# Mutations at the interface between a nanobody and a LysR-type domain

The target is an HTH LysR-type domain-containing protein from Alphaproteobacteria, with the sequence: MQIRHLSFFVTLAQEKHFGRAARACGVSQPTLSSAIQKLEKDLDAQLIERGQSFRGLTTDGIKVLAWGKRILDNYDLLRADLRVTCSDRKVRQRSGIQSGPLSQDHVKSPEL

The starting binder is a nanobody (VHH) of 112 residues: EVQLVESGGGLVQAGGSLRLSCVASGIGANLDLMAWYRQPPGNERDWVATIYDGIIAYADSVKGRFTVSRDNAKNTLYLQMNSLEPEDTATYYCWDTNKNIWGQGTLVTVSS

The two are predicted to dock like this:
Amino acid sequence: MQIRHLSFFVTLAQEKHFGRAARACGVSQPTLSSAIQKLEKDLDAQLIERGQSFRGLTTDGIKVLAWGKRILDNYDLLRADLRVTCSDRKVRQRSGIQSGPLSQDHVKSPEL
Amino acid sequence: EVQLVESGGGLVQAGGSLRLSCVASGIGANLDLMAWYRQPPGNERDWVATIYDGIIAYADSVKGRFTVSRDNAKNTLYLQMNSLEPEDTATYYCWDTNKNIWGQGTLVTVSS
């Protein structure tokens, strides 16, 4: 399972539209769709309701969204920590991790 | 900025019921993607339920006993907890998943 595929799925859930999500992720719509299918295969679960357009998430999709957001937030925290201590890499920050006081109130011990 | 405040926690006998509230306030507050989590004493935060676009997914341990609802006019998320058991003892948090904002929590203690 790739972190990138999980990020694409979370973006799709937020945009509620394949075309907009693909644009937000900086990929083609076929690339986005293939990544979601690979994520579904890796997790052995259907995450998206079937249809020609985005029709929402399955119950399993909602579970994966809930866990996925925690995983991605912690991944962003890791990358931010390494960027502060290692100046040789350029890393785009996710807006939710760097901008809020929530990180001080957040659960400190993520179980991955 | 968005803030979340949980309330309704307390001491209850096994088999009893409680209703928790989470009020979302501030510019941009909404209930589009919200979750309930709980942190048992000495443990990590566990997922309880997520509401996505009006569809709700529950953890297996609470399914059938807990019910999520919302009042969008009041920007309030609810967790109705029935048939409470001592293992339900925890601090309960609401989480705005899109904004990665947590409330301060409300303690629920279930005595045997």

The site spans helical target residues A13, Q14, T59, I62, K63, L65, A66, K69, R70 and D73, and loop residues K16, E49, F54, G56 and L57. Numbering is sequential along each chain and follows no antibody scheme. All structures and binding effects described here come from computational prediction, not from experiment. Each design is made from, and compared with, the baseline, meaning the best design up to that point.

## I55P

Binder I55, in CDR2, rests against target I62. With proline in its place, predicted affinity is about the same. The nanobody shifts and P55 only grazes I62, which suggests that this hydrophobic contact contributes little. The starting design remains the baseline.

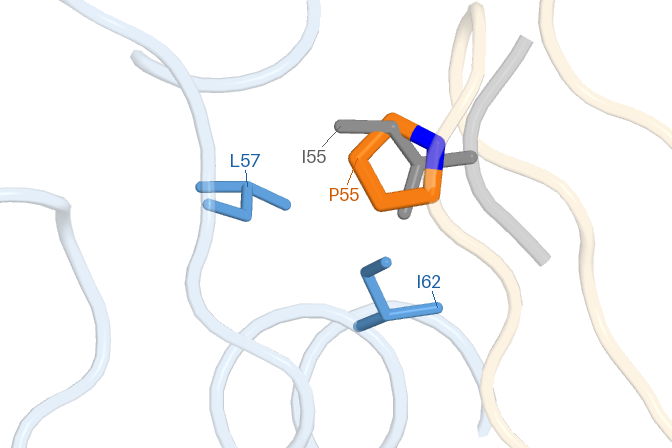
I55P beside target L57 and I62, with the old side chain in gray, the new one in orange and target residues in blue. Each close-up shows one of several predicted models, with close polar atoms joined by dashes; the discussion ignores those that don't recur across predictions.

## A57S

A57S adds a hydroxyl to a CDR2 alanine that also touches target I62. The design ranks worse and is set aside. No reliable binding mode emerges, so the cause is uncertain, but a polar group may be costly against a hydrocarbon side chain.

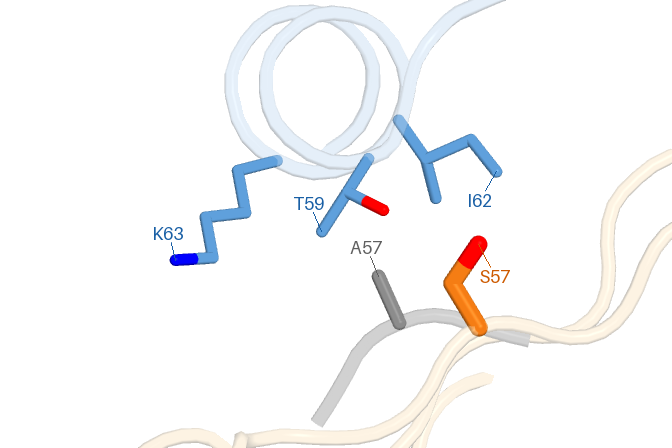
A57S with target T59, I62 and K63.

## Y58A

Y58A removes the ring from a CDR2 tyrosine that just brushes target K63. Predicted affinity is essentially unchanged, and the baseline stands. Alanine keeps the same marginal contact, so the ring appears to add little to the interface.

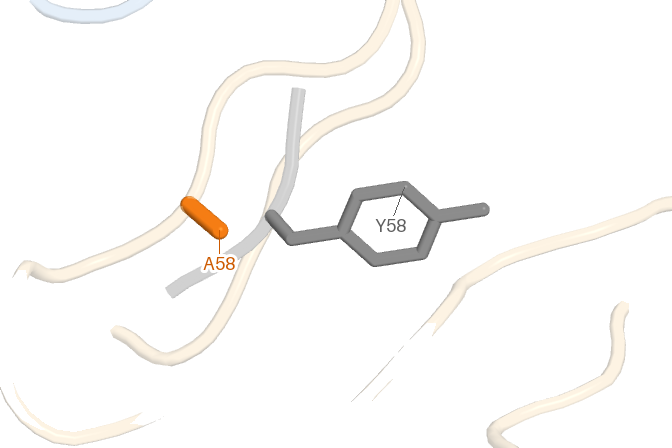
Y58A, with no target residue near enough to be drawn.

## I55L

I55L exchanges the CDR2 isoleucine lying against target I62 for its isomer. The design ranks level with the baseline and is not adopted. L55 still meets I62, although the nanobody moves, so the branching of the side chain seems unimportant.

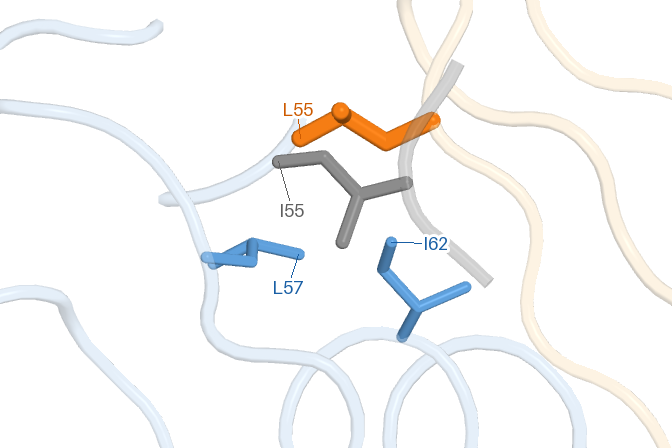
I55L with target L57 and I62.

## I55F

The same isoleucine, in contact with target I62, becomes phenylalanine. This is predicted to impair binding, and the mutation is dropped. The nanobody cannot be placed with confidence; one possibility is that a rigid ring fits poorly where leucine and proline are tolerated.

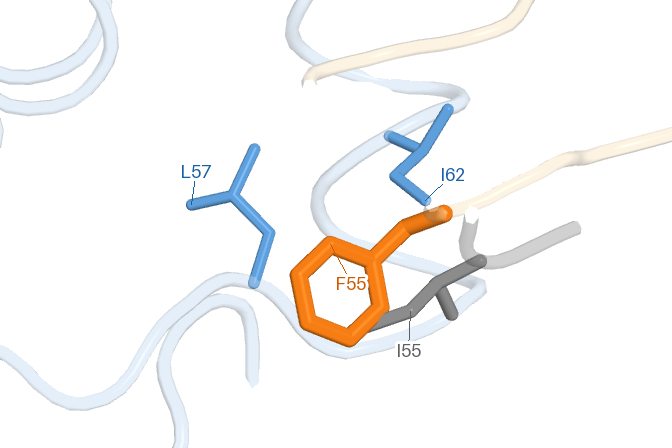
I55F with target L57 and I62.

## L33V

L33V shortens a CDR1 side chain that leans on target L65. Predicted affinity holds steady, and the baseline keeps leucine. V33 scarcely reaches L65, implying that close contact here is not essential.

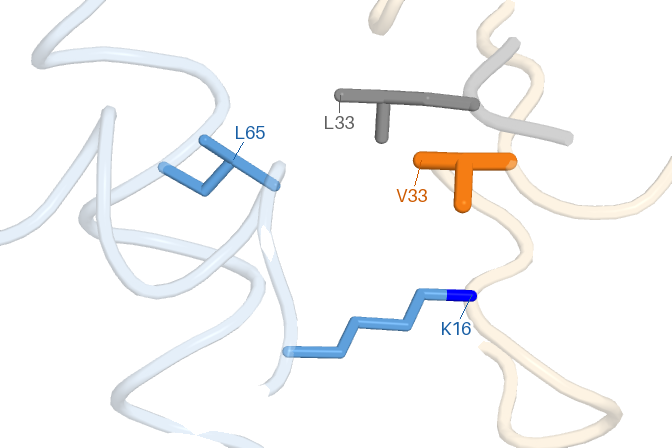
L33V with target K16 and L65.

## I55K

I55K puts a flexible, positively charged side chain in place of the isoleucine against target I62. Predicted affinity rises, and the design becomes the baseline.

In an adjusted binding position, K55 keeps the contact with I62, forms a salt bridge with target E49 and hydrogen bonds to the backbone of target L57. Lysine probably suits this spot because its hydrocarbon stem can lie along I62 while its amino group reaches partners that the nonpolar residues cannot engage.

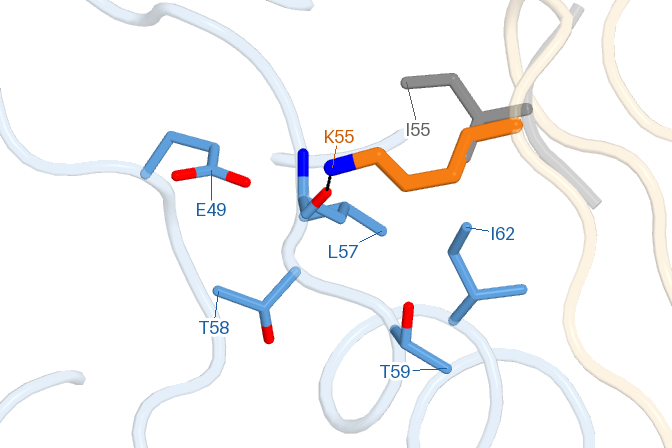
I55K with target E49, L57, T58, T59 and I62.

## A57R

A57R replaces the small CDR2 alanine against target I62 with a long, charged residue. Predicted affinity falls sharply, and alanine stays. As with serine, the predicted placement is unreliable. Both replacements are larger and more polar than alanine, suggesting a tight, nonpolar space.

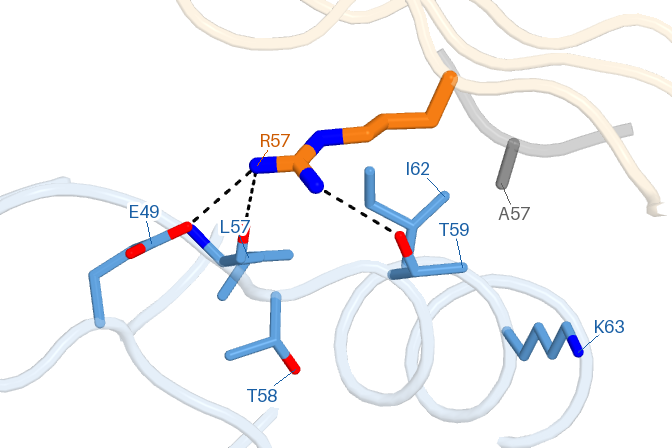
A57R with target E49, L57, T58, T59, I62 and K63.

## Y52I

Binder Y52, in CDR2, hydrogen bonds to the backbone of target A13 and contacts target A13, L57, I62 and L65. Mutating it to isoleucine gives a design that ranks far worse and is discarded. No dependable complex is predicted. Isoleucine has neither the broad ring nor a hydrogen-bonding group, so hydrophobicity alone is probably insufficient here.

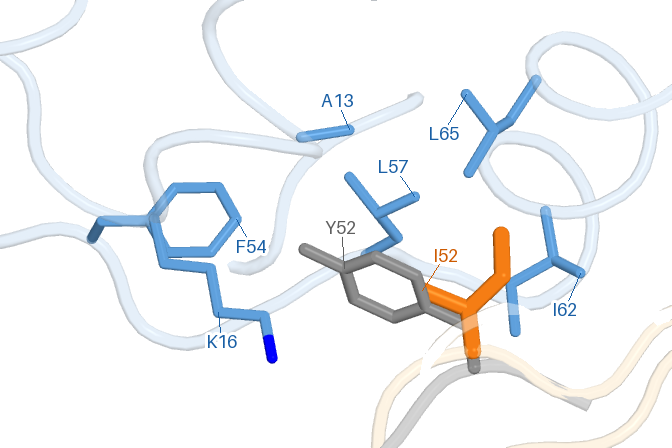
Y52I, with the variant laid onto the earlier design's pose, among target A13, K16, F54, L57, I62 and L65.

## T50V

T50V swaps a hydroxyl for a methyl group on a CDR2 threonine that touches target I62. The mutation is predicted to destabilize the complex and is not kept. V50 contacts target I62 and A66, but binder L33 loses its contact with target L65. Since weakening that contact with L33V makes little difference, these changes do not clearly explain the result.

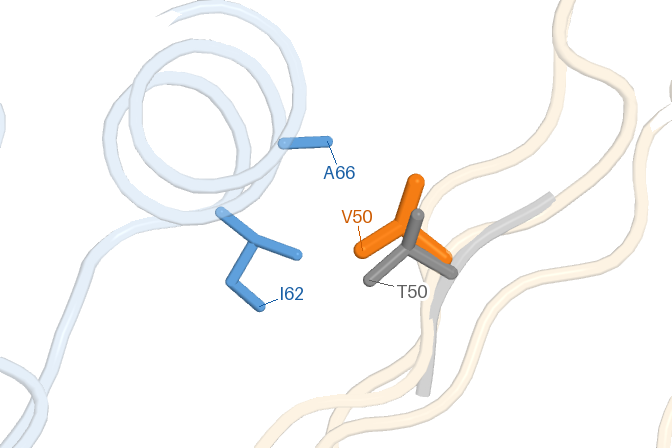
T50V, with the old binder laid onto the new pose, beside target I62 and A66.

## W95Q

Binder W95, in CDR3, lies against target K69 and R70, and here becomes the smaller, polar glutamine. Predicted affinity is much higher, and W95Q joins I55K in the baseline.

Q95 makes no consistent contact with the target, so new interactions do not account for the gain. The bulky indole may have crowded the two long, charged side chains or kept the rest of the interface from settling.

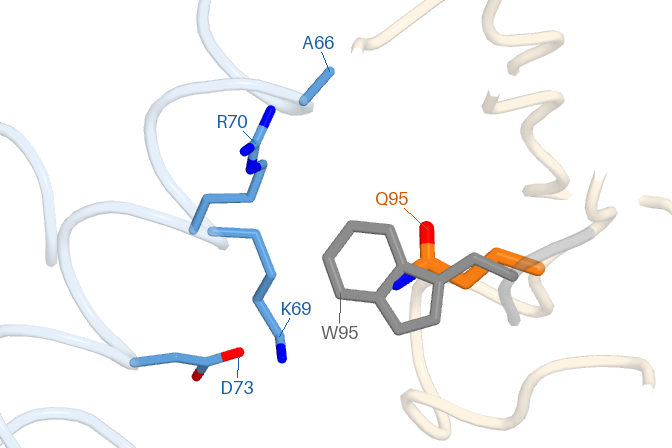
W95Q with target A66, K69, R70 and D73.

## Y52W

Y52W enlarges the aromatic residue in CDR2. In the current baseline, the tyrosine hydrogen bonds to the backbone of target A13 and touches target A13, K16, L57, I62 and L65. The mutation is predicted to stabilize the complex and is carried forward.

W52 retains the hydrogen bond and, while no longer packing against A13, extends to target F54 and G56. Elsewhere, binder D32 gains a salt bridge with target K16, binder D53 now packs against that lysine, and the backbone of binder N98 hydrogen bonds to target K69. The backbone hydrogen bond from binder R45 to target R70 is lost. The indole probably fills this largely hydrophobic pocket better while still supplying a donor, though the surrounding changes may also contribute.

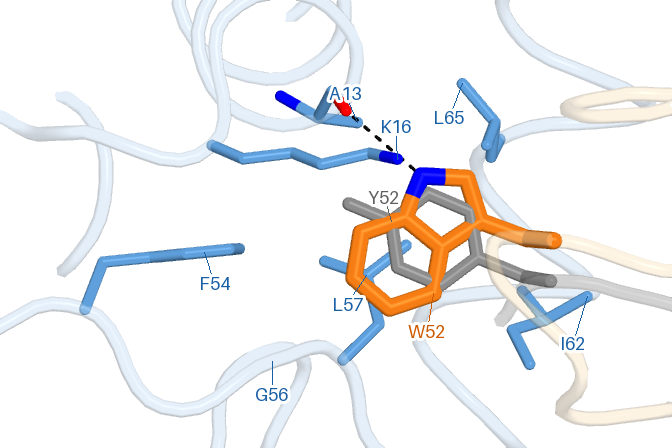
Y52W with target A13, K16, F54, G56, L57, I62 and L65.

## K55T

Binder K55 engages target E49, the backbone of target L57 and target I62. When it becomes threonine, predicted affinity drops steeply, so the baseline keeps lysine. The nanobody shifts, and T55 retains only the contact with I62. A short, neutral side chain presumably cannot replace the two polar interactions.

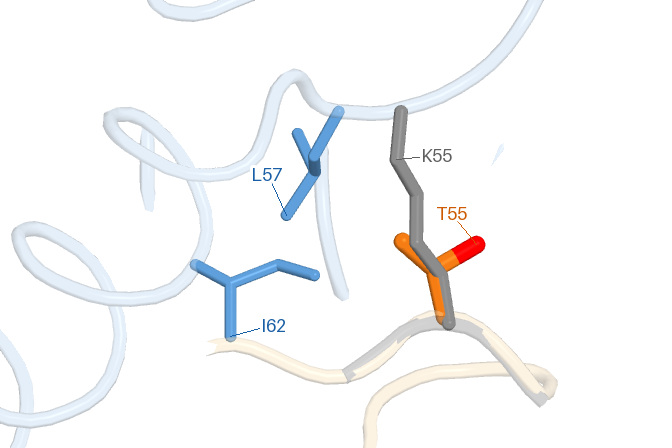
K55T, with the old binder laid onto the new pose, beside target L57 and I62.

## W52S

W52S puts serine in place of the tryptophan that bonds to the backbone of target A13 and touches target K16, F54, G56, L57, I62 and L65. The design ranks far worse and is not retained.

S52 reaches only I62. Binder K55 picks up a contact with target T58, but the salt bridges from binder D32 to target K16 and from binder D60 to target K63 disappear, as does the backbone bond from binder N98 to target K69. The large ring thus seems to hold distant parts of the interface in position.

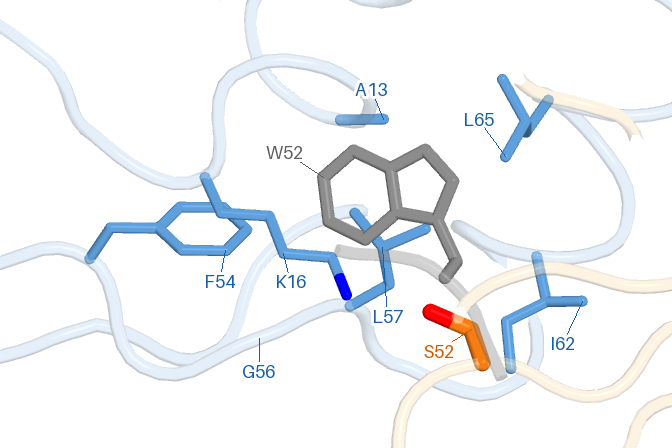
W52S with target A13, K16, F54, G56, L57, I62 and L65.

## D32S

Binder D32, in CDR1, forms a salt bridge with target K16. With serine there, predicted affinity is lower, and the baseline is unchanged. S32 has no lasting contact with the target, consistent with a side chain too short and uncharged to hold the lysine.

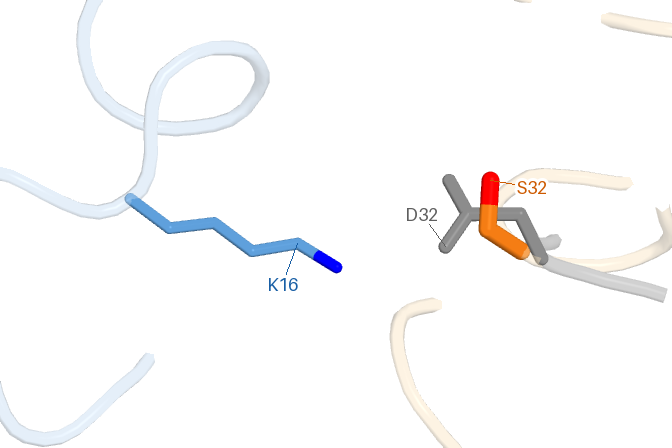
D32S with target K16.

## K55Y

K55Y substitutes tyrosine for the CDR2 lysine that links target E49, L57 and I62. It is predicted to impair binding severely, and lysine stays. The binder is displaced, both polar interactions vanish and Y55 merely skims I62. Along with phenylalanine and threonine, this suggests that neither a ring nor a hydroxyl can stand in for a flexible positive charge.

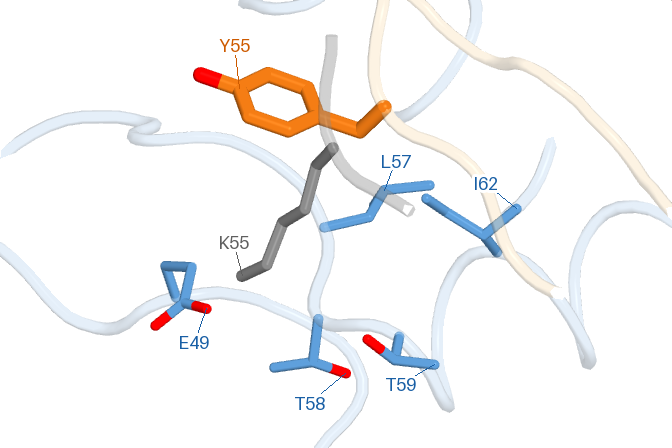
K55Y with target E49, L57, T58, T59 and I62.

## D32L

D32L replaces the aspartate paired with target K16 by a nonpolar residue of similar shape. Predicted affinity falls, and aspartate is kept. L32 makes only glancing contact with K16. Since serine also ranks worse, the negative charge is probably what matters.

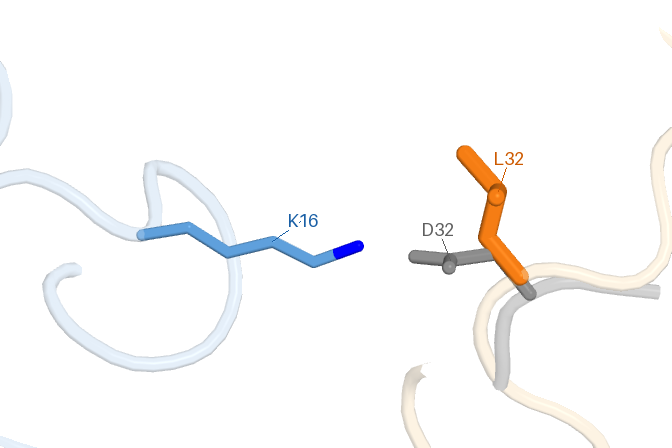
D32L with target K16.

## The resulting design

The best design, Y52W/I55K/W95Q, ranks far better than the starting nanobody, and its interface is predicted with confidence. Its sequence is: EVQLVESGGGLVQAGGSLRLSCVASGIGANLDLMAWYRQPPGNERDWVATIWDGKIAYADSVKGRFTVSRDNAKNTLYLQMNSLEPEDTATYYCQDTNKNIWGQGTLVTVSS

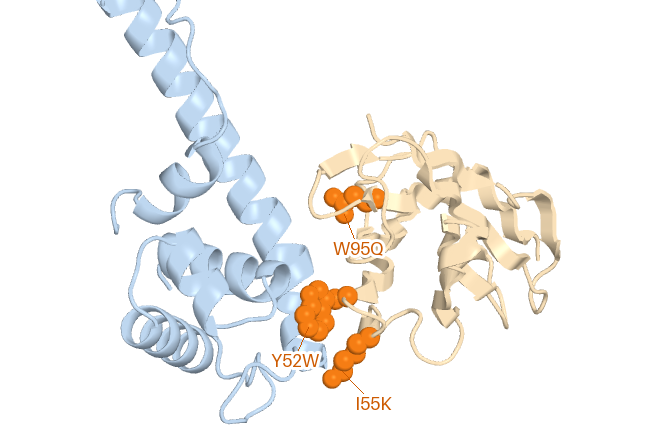
The whole final complex, with the target in pale blue, the binder in pale orange and the side chains that differ from the start as orange spheres.

## What the predictions favor

The predicted interface centers on CDR2. At binder position 52, the predictions favor a large aromatic residue that can hydrogen bond to the backbone of target A13 and cover target F54, L57, I62 and L65. Tryptophan ranks above tyrosine, while isoleucine and serine rank far worse. Next to target I62, alanine is preferred to serine or arginine at binder position 57, and threonine to valine at position 50.

Around this core, complementary charges are favored: lysine at binder position 55 for target E49 and the L57 backbone, and aspartate at position 32 for target K16. Neutral replacements at either are best avoided. Binder D53 and D60 also pair with target K16 and K63, and the binder's own K63 sits near the like charge of target K63, but these positions are untested.

Contact alone does not guarantee a predicted benefit. Binder positions 33 and 58 tolerate smaller residues, and at position 95, facing target K69 and R70, the predictions strongly favor a glutamine with no regular contact over a tryptophan that touches both.